# Side-chain swaps at a nanobody interface with a putative zinc ribbon protein

A surface that mixes greasy and polar groups poses a double problem: a binder must cover the nonpolar side chains without stranding their polar neighbours away from water. The site on this target, a putative zinc ribbon domain-containing protein, was such a surface, with aromatic and aliphatic residues lying among lysines and hydrogen-bonding groups on helices and loops. All structures and binding outcomes described here were computed, not measured.

Target sequence: MKQCIACGIPMKKPEDFAMGDTEKEYCKYCSRPDGTMQSYDEKLKSLTGFILKTQGLDENTAKAAAKSMMSKLPAWENID

Starting nanobody (VHH): EVQLVESGGGLVQPGGSLRLSCAASGGTLDAPYIGWFRQAPGKEREFVAAIWQSVGYTAYADSVKGRFTISADNSKNTAYLQMNSLKPEDTAVYYCAKSDYLDDLDWGQGTLVTVSS

Predicted complex (target, then binder):
């Protein structure tokens, strides 16, 4: 079972993959409309916003949490 | 549409334990983010615990750290919140939620937990 390199969800069916392309290593939720993978900054911004509104943290704390979670994923493990 | 249904709430004495369950129907609980939240009377809904299933990362509010444990069992399509050493301050309606896109939460109905002597 393949896991999305950007968010870690299992990709079980072709429709889970970006553009339905089972050769992609990332899911449809982590792709841009043109099928390319979101950048580090794009994903960080969206994940920070998610944590802000769901966990009630300030922006700096939410951003730090987002970076910590992303650092555990293959797409982002070499990001400083 | 996926429906989340919480269960396991009830009346418990201080120091007691409860395990809450969150079951998914009409779909799966197989999402990147599953969380537990609570709302006490007259207060805003607050974060309790979350699990990032794919990386096994868990986060807890400081007020529950060391006492509560979040887990998920995708074979049973269920997430759990084990609550130990309960305090009157933990009295609230507890909600589970999930996020498929890490953008918005899909909420459950809530289950009431009352901690009182």
């Amino acid at each position: 079972m393949k896991q999305c390199i950007a968010c870690g969800i299992p990709m079980k069916k072709p429709e889970d993959f970006a553009m339905g392309d089972t050769e992609k290593e990332y899911c449809k939720y982590c792709s841009r409309p043109d099928g390319t993978m979101q950048s580090y900054d794009e994903k960080l911004k969206s994940l920070t916003g998610f944590i802000l509104k769901t966990q009630g943290l300030d922006e700096n704390t939410a951003k730090a949490a987002a970076k910590s979670m992303m650092s555990k994923l293959p797409a982002w493990e070499n990001i400083d | 549409e996926v429906q989340l249904v919480e269960s396991g709430g009830g009346l418990v004495q201080p120091g007691g334990s409860l395990r809450l369950s969150c079951a998914a129907s009409g779909g799966t609980l197989d999402a990147p983010y599953i969380g537990w939240f609570r709302q006490a009377p007259g207060k805003e809904r607050e974060f309790v615990a979350a699990i990032w299933q794919s990386v096994g990362y868990t986060a807890y509010a400081d007020s529950v750290k060391g006492r509560f444990t979040i887990s998920a069992d995708n074979s049973k399509n269920t997430a759990y919140l084990q609550m130990n050493s309960l305090k009157p301050e933990d009295t609230a309606v507890y909600y589970c939620a999930k996020s498929d896109y890490l953008d918005d939460l899909d909420w459950g109905q809530g289950t009431l937990v009352t901690v009182s002597s």

Residues are numbered sequentially along each chain, without an antibody numbering scheme. In the starting model, the binder's three complementarity-determining loops (CDR1, CDR2 and CDR3) converged on the target's helical Phe50, while framework residues lay against target Thr54 and Gln55. Each mutant was compared with the working design, the best sequence up to that point.

## Tyr33→Phe

Binder Tyr33, in CDR1, rested against target Phe50 and hydrogen-bonded to Gln55. Swapping it for phenylalanine left the modelled interaction essentially unchanged, and the starting sequence remained the working design. The ring still met Phe50 although the hydrogen bond was gone, suggesting that the hydroxyl contributed little.

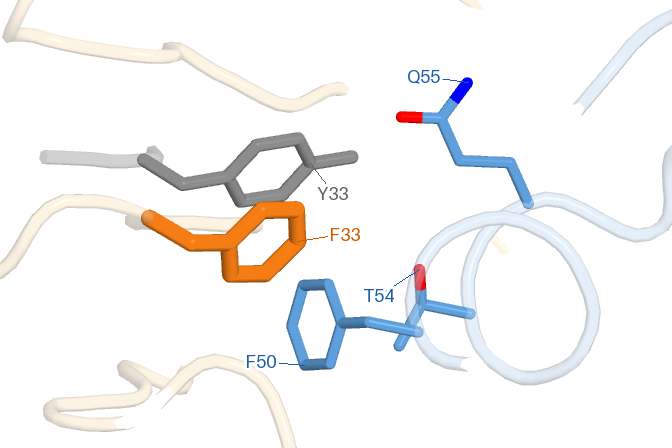
Tyr33→Phe, with the old side chain in gray, the new one in orange, and target Phe50, Thr54 and Gln55 in blue. These views use one predicted model apiece and draw its polar contacts as dashes; the text follows the consensus of the predictions, so the two can differ.

## Leu102→Ile

In CDR3, Leu102 also touched target Phe50. Its isomer isoleucine scored level with it and was not retained. Ile102 lay against target Tyr29 instead, while binder Tyr101 moved from Tyr29 to target Leu47 and Phe50, and binder Asp103 lost a backbone hydrogen bond to target Lys53. The loop appeared to trade one set of contacts for a comparable one.

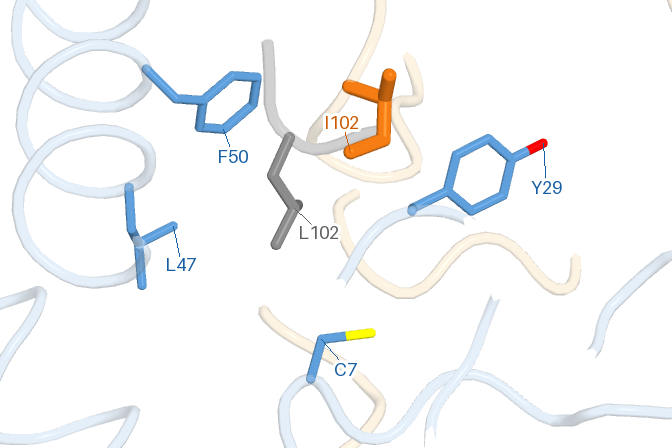
Leu102→Ile beside target Tyr29, Leu47 and Phe50.

## Ser99→Asn

Ser99, a small CDR3 residue lying against target Phe50, was changed to asparagine. The mutant was predicted to bind worse and was discarded. It could not be placed reliably on the target, so any explanation is tentative, but a larger polar amide may have been hard to accommodate beside the ring.

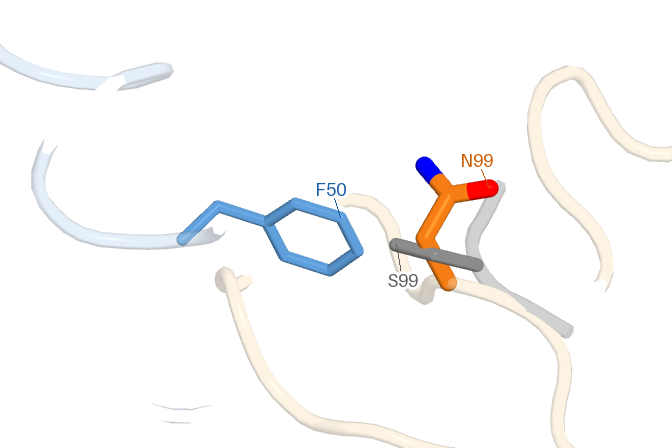
Ser99→Asn, overlaid on the earlier design's pose, with target Phe50.

## Trp52→Tyr and Leu102→Pro

Trp52 in CDR2, which spanned target Leu47, Phe50 and Met69, became tyrosine, while binder Leu102, on Phe50, became proline. The pair made no appreciable difference in silico and was set aside. Tyr52 reached Phe50 and Met69 but not Leu47, and Pro102 had no persistent partner. Both swaps may have been neutral, or their effects may have cancelled.

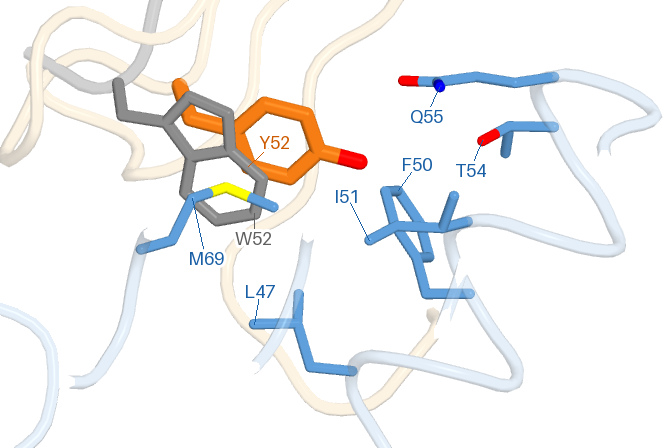
Trp52→Tyr among target Leu47, Phe50, Gln55 and Met69.

## Ser54→Val

Ser54 in CDR2 hydrogen-bonded to the backbone of target Cys7 and touched Gly8. With valine there, predicted binding was about the same, and serine stayed. Valine kept the Gly8 contact but had no hydroxyl to offer Cys7, which implied that this hydrogen bond was dispensable.

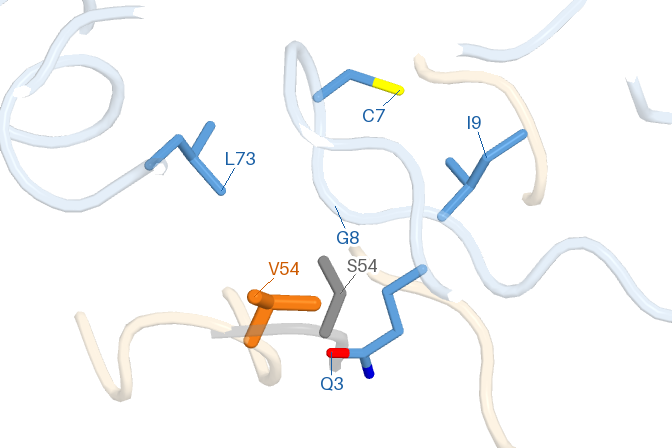
Ser54→Val near target Cys7, Gly8 and Ile9.

## Tyr33→Trp and Leu105→Ile

This mutant put tryptophan in place of binder Tyr33, the partner of target Phe50 and Gln55, and isoleucine in place of CDR3 Leu105, which touched target Thr54. It scored alongside the working design and did not replace it. Trp33 covered Phe50 and Thr54 without the Gln55 hydrogen bond, and Ile105 shifted to Phe50. Position 33 seemed to have room for a larger aromatic ring, at least in this pairing.

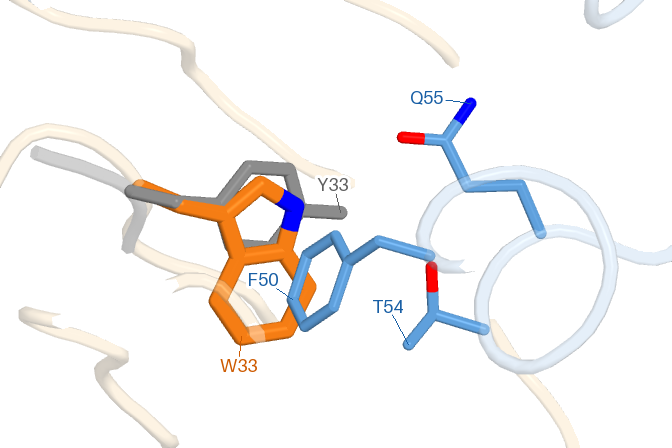
Tyr33→Trp with target Phe50, Thr54 and Gln55.

## Tyr101→Val

Tyr101 in CDR3 leaned on the target's loop residue Tyr29. Reducing it to valine neither strengthened nor weakened the modelled interaction noticeably, so tyrosine was kept. Valine still reached Tyr29, a contact that apparently did not require a ring on the binder.

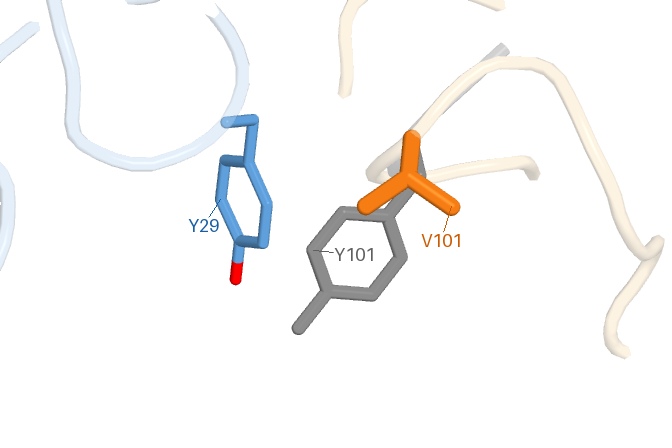
Tyr101→Val next to target Tyr29.

## Asp30→Tyr and Tyr33→Ser

Two CDR1 residues changed together. Asp30, which touched target Pro10 and formed a salt bridge with Lys12, became tyrosine, and Tyr33, on target Phe50 and Gln55, became serine. The mutant underperformed in silico and was dropped. No dependable model of the complex emerged, and the cause could have been the lost charge pair, the lost ring at position 33, or both.

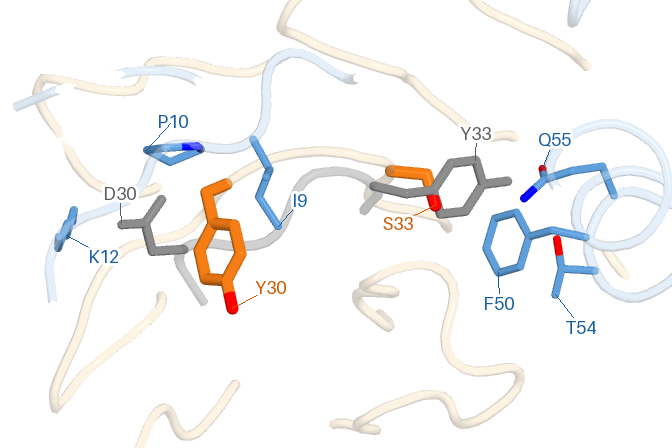
Asp30→Tyr and Tyr33→Ser with target Pro10, Lys12, Phe50 and Gln55.

## Tyr101→Phe

Binder Tyr101, against target Tyr29, was next stripped of its hydroxyl to give phenylalanine. Predicted binding held steady, and the swap was not adopted. Phe101 touched target Ile9 as well as Tyr29. Together with the valine result, this suggested a position tolerant of different nonpolar shapes.

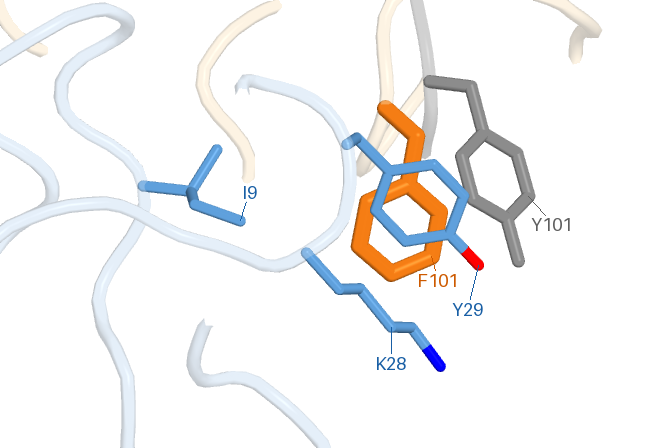
Tyr101→Phe near target Ile9, Lys28 and Tyr29.

## Trp52→Leu and Asp104→Ser

Leucine replaced binder Trp52, which covered target Leu47, Phe50 and Met69, and serine replaced CDR3 Asp104, the salt-bridge partner of target Lys53. The modelled interaction got weaker, and neither swap was kept. The binding geometry was uncertain. Leucine may have covered the nonpolar patch less fully, but its effect could not be separated from the loss of charge.

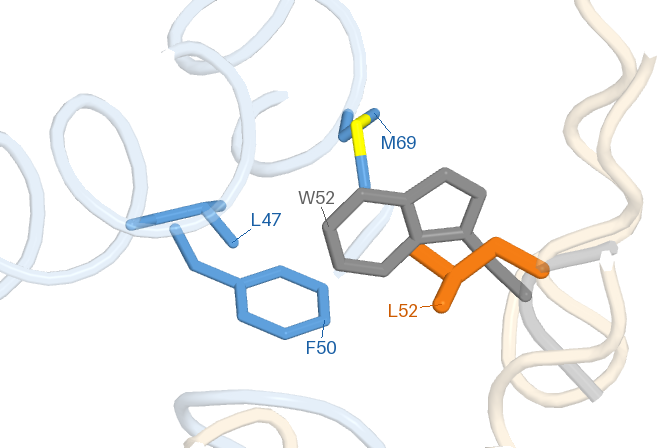
Trp52→Leu with target Leu47, Phe50 and Met69.

## Trp52→Tyr

Binder Trp52, on target Leu47, Phe50 and Met69, was again changed to tyrosine, this time alone. The mutant outperformed the starting sequence in silico and became the working design.

Tyr52 gave up Leu47, kept Phe50 and Met69, and hydrogen-bonded to target Gln55. Elsewhere, binder Phe47 gained contact with target Thr54, and binder Val55 formed a backbone hydrogen bond with target Lys72. Tyrosine plausibly suited this boundary by offering a ring to the nonpolar patch and a hydroxyl to its polar edge. The Gln55 bond had been absent when Leu102→Pro accompanied this swap, so the proline may have masked the benefit.

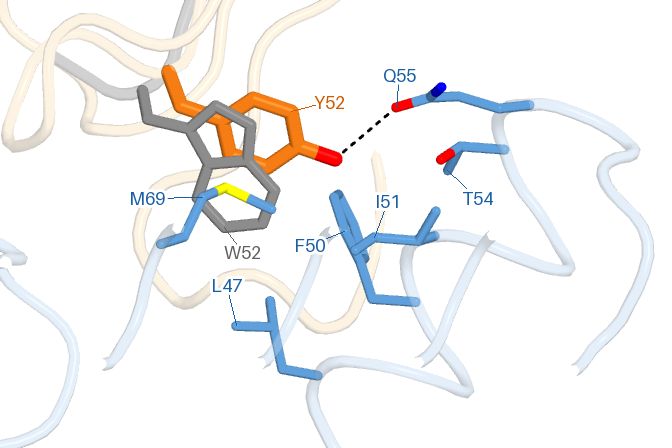
Trp52→Tyr with target Leu47, Phe50, Thr54, Gln55 and Met69.

## Tyr33→Pro

In the new working design, binder Tyr33 touched target Phe50 but no longer bonded to Gln55. A proline mutant at this position scored far below that design and was rejected. Its placement on the target was unresolved. Proline removes the aromatic ring and constrains the backbone, either of which could have disturbed CDR1.

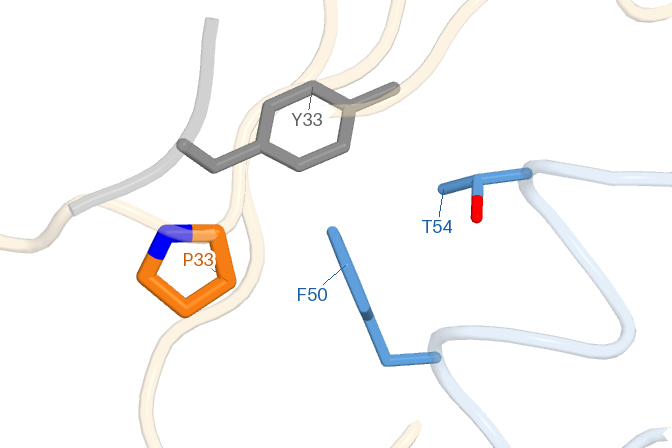
Tyr33→Pro beside target Phe50 and Thr54.

## Ser54→Thr and Leu102→Gly

Binder Ser54, now touching only target Gly8, became threonine, and binder Leu102, on target Phe50, became glycine. The result in silico was roughly a tie, so the working design stood. Thr54 kept Gly8 and hydrogen-bonded to the target Cys7 backbone, whereas Gly102 made no lasting contact. Binder Tyr101 left target Ile9 and Tyr29, binder Asp100 came to touch and hydrogen-bond with Tyr29, and binder Asp30 met target Pro10. These gains and losses may have balanced.

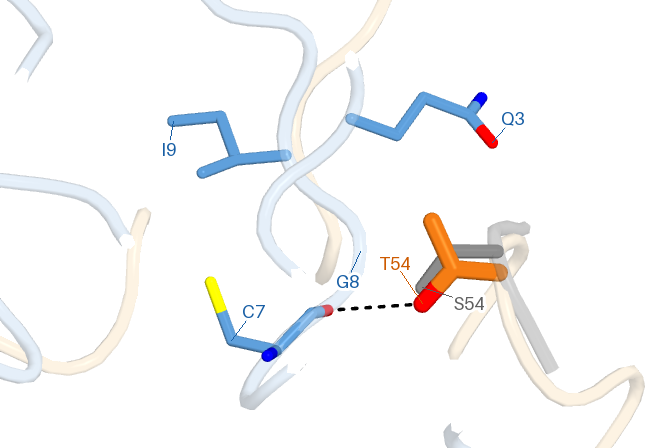
Ser54→Thr near target Cys7, Gly8 and Ile9.

## Thr28→Ser

Thr28 in CDR1 hydrogen-bonded to target Lys12. The serine mutant was predicted to bind about equally well and was not carried forward. Ser28 did not engage the target consistently, so the bond was probably worth little, as is common where water competes for a flexible lysine.

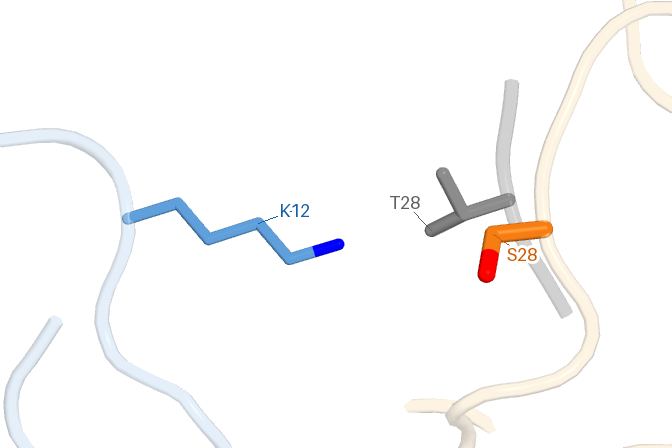
Thr28→Ser with target Lys12.

## Pro32→Trp

Pro32 in CDR1, which sat against the target's loop residues Ile9 and Pro10, was replaced by tryptophan. The modelled interaction became much stronger, and this mutant took over as the working design.

Trp32 kept Ile9 and extended to target Leu47 and Phe50. In CDR3, Tyr101 gained contact with target Cys7 and a hydrogen bond to Lys43, and binder Leu102 reached target Ser46. Binder Val55 lost its packing against target Lys72, and binder Asp103 its backbone bond to target Lys53. The likely source of the gain was the broad indole ring, which joined the nonpolar surfaces of loop and helix, including the Leu47 that binder Tyr52 did not reach.

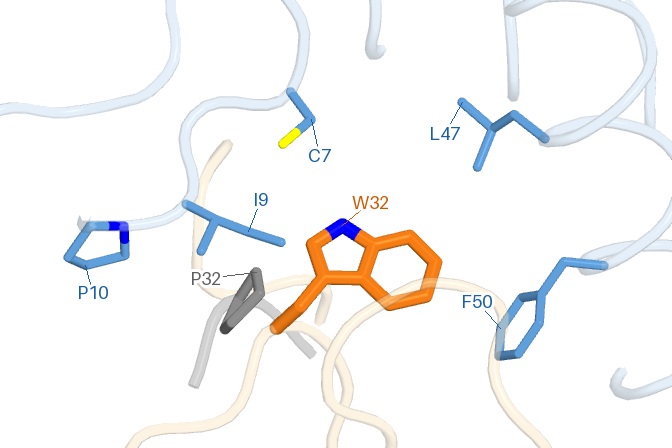
Pro32→Trp among target Ile9, Pro10, Leu47 and Phe50.

## Asp100→Glu and Tyr101→Val

In CDR3, Asp100 only grazed target Ile9 and Tyr29, while Tyr101 touched target Cys7, Ile9, Tyr29 and Lys43, hydrogen-bonding to the last. They became glutamate and valine, respectively. This mutant scored above the working design, and both swaps were carried forward.

Glu100 settled against Tyr29, and Val101 kept Cys7, Ile9 and Tyr29 while losing Lys43. A longer side chain beside a smaller one may have fitted the target's loops more closely. Valine alone had been neutral in an earlier background and glutamate was never tried alone, so neither could be given the credit.

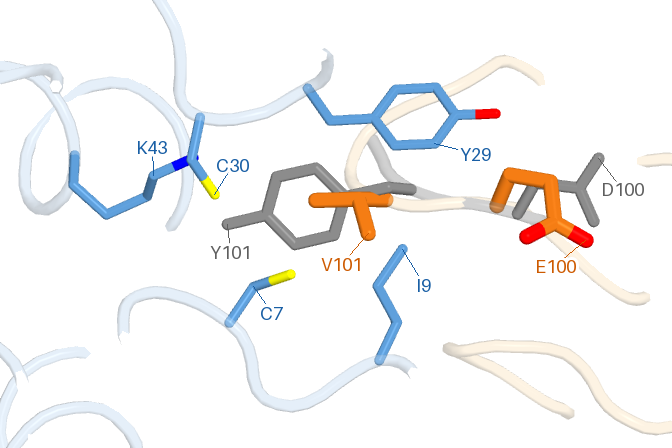
Asp100→Glu and Tyr101→Val with target Cys7, Ile9, Tyr29 and Lys43.

## Tyr33→His

Binder Tyr33, still against target Phe50, was swapped for histidine. Predicted binding was far worse, and tyrosine remained. No trustworthy arrangement of the complex was obtained. Since phenylalanine and tryptophan had been tolerated earlier, aromaticity alone seemed insufficient: the imidazole ring was probably too small or too polar.

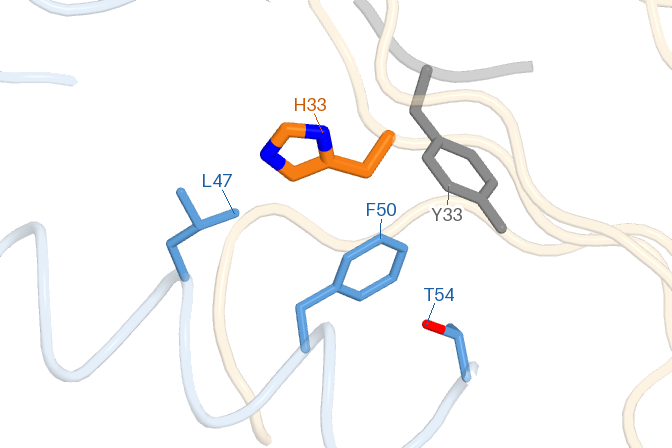
Tyr33→His near target Leu47, Phe50 and Thr54.

## Tyr33→Ile and Val55→Asp

Isoleucine replaced binder Tyr33 at target Phe50, and aspartate replaced CDR2 Val55, which lay among target Met69, Lys72 and Leu73. The mutant underperformed severely in silico and was discarded. With no reliable bound structure, the cause remained open. Isoleucine may have been a poor substitute for a flat ring, and a carboxylate may have been costly to bury beside methionine and leucine despite the nearby lysine.

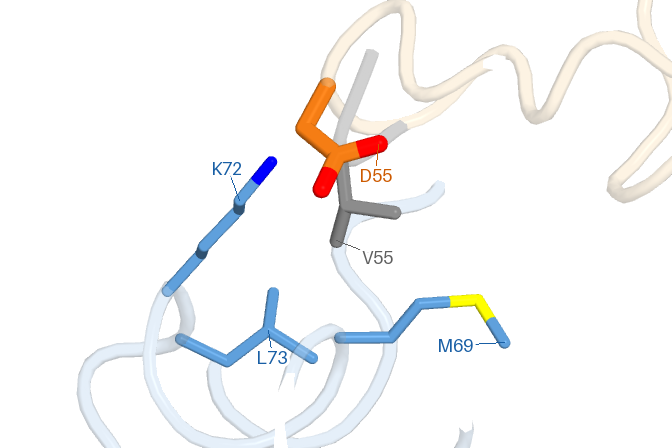
Val55→Asp, overlaid on the earlier design's pose, with target Met69, Lys72 and Leu73.

## The final design

The best design carried Pro32→Trp, Trp52→Tyr, Asp100→Glu and Tyr101→Val. It was predicted to bind far better than the starting nanobody, and its interface was modelled with confidence.

Final sequence: EVQLVESGGGLVQPGGSLRLSCAASGGTLDAWYIGWFRQAPGKEREFVAAIYQSVGYTAYADSVKGRFTISADNSKNTAYLQMNSLKPEDTAVYYCAKSEVLDDLDWGQGTLVTVSS

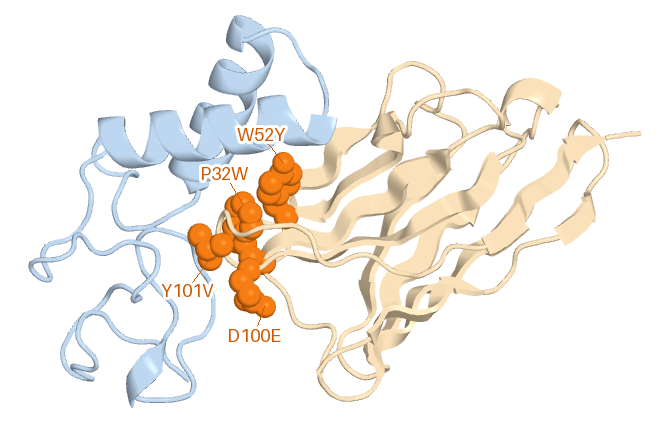
The whole final complex, with the target in pale blue, the binder in pale orange and the side chains that differ from the start as orange spheres.

## What the predictions favored

The predictions favored a cluster of aromatic binder residues around target Phe50: tryptophan at 32 bridging to target Ile9 and Leu47, a large, mostly nonpolar ring at 33, and tyrosine at 52 reaching target Met69 and Gln55. Beside this cluster, the small Ser99 was preferred to asparagine. Around it, binder Glu100 and Val101 together met the target's loops, binder Val55 covered target Met69 and Leu73, and binder Asp30 paired with target Lys12. Binder Phe37, Phe47 and Leu105 lined target Thr54 and Gln55.

Binder positions 28, 54, 101 and 102 tolerated the substitutions tried, and several individual hydrogen bonds could be lost at little predicted cost. The clearest things to avoid were proline or histidine at 33 and asparagine at 99. Paired swaps also cautioned, less conclusively, against serine or isoleucine at 33, leucine at 52, a negative charge at 55, and removal of the acids at 30 and 104. Overall, the models favored continuous nonpolar cover from target Ile9 across Leu47 and Phe50 to Met69, with polar groups kept to its edge.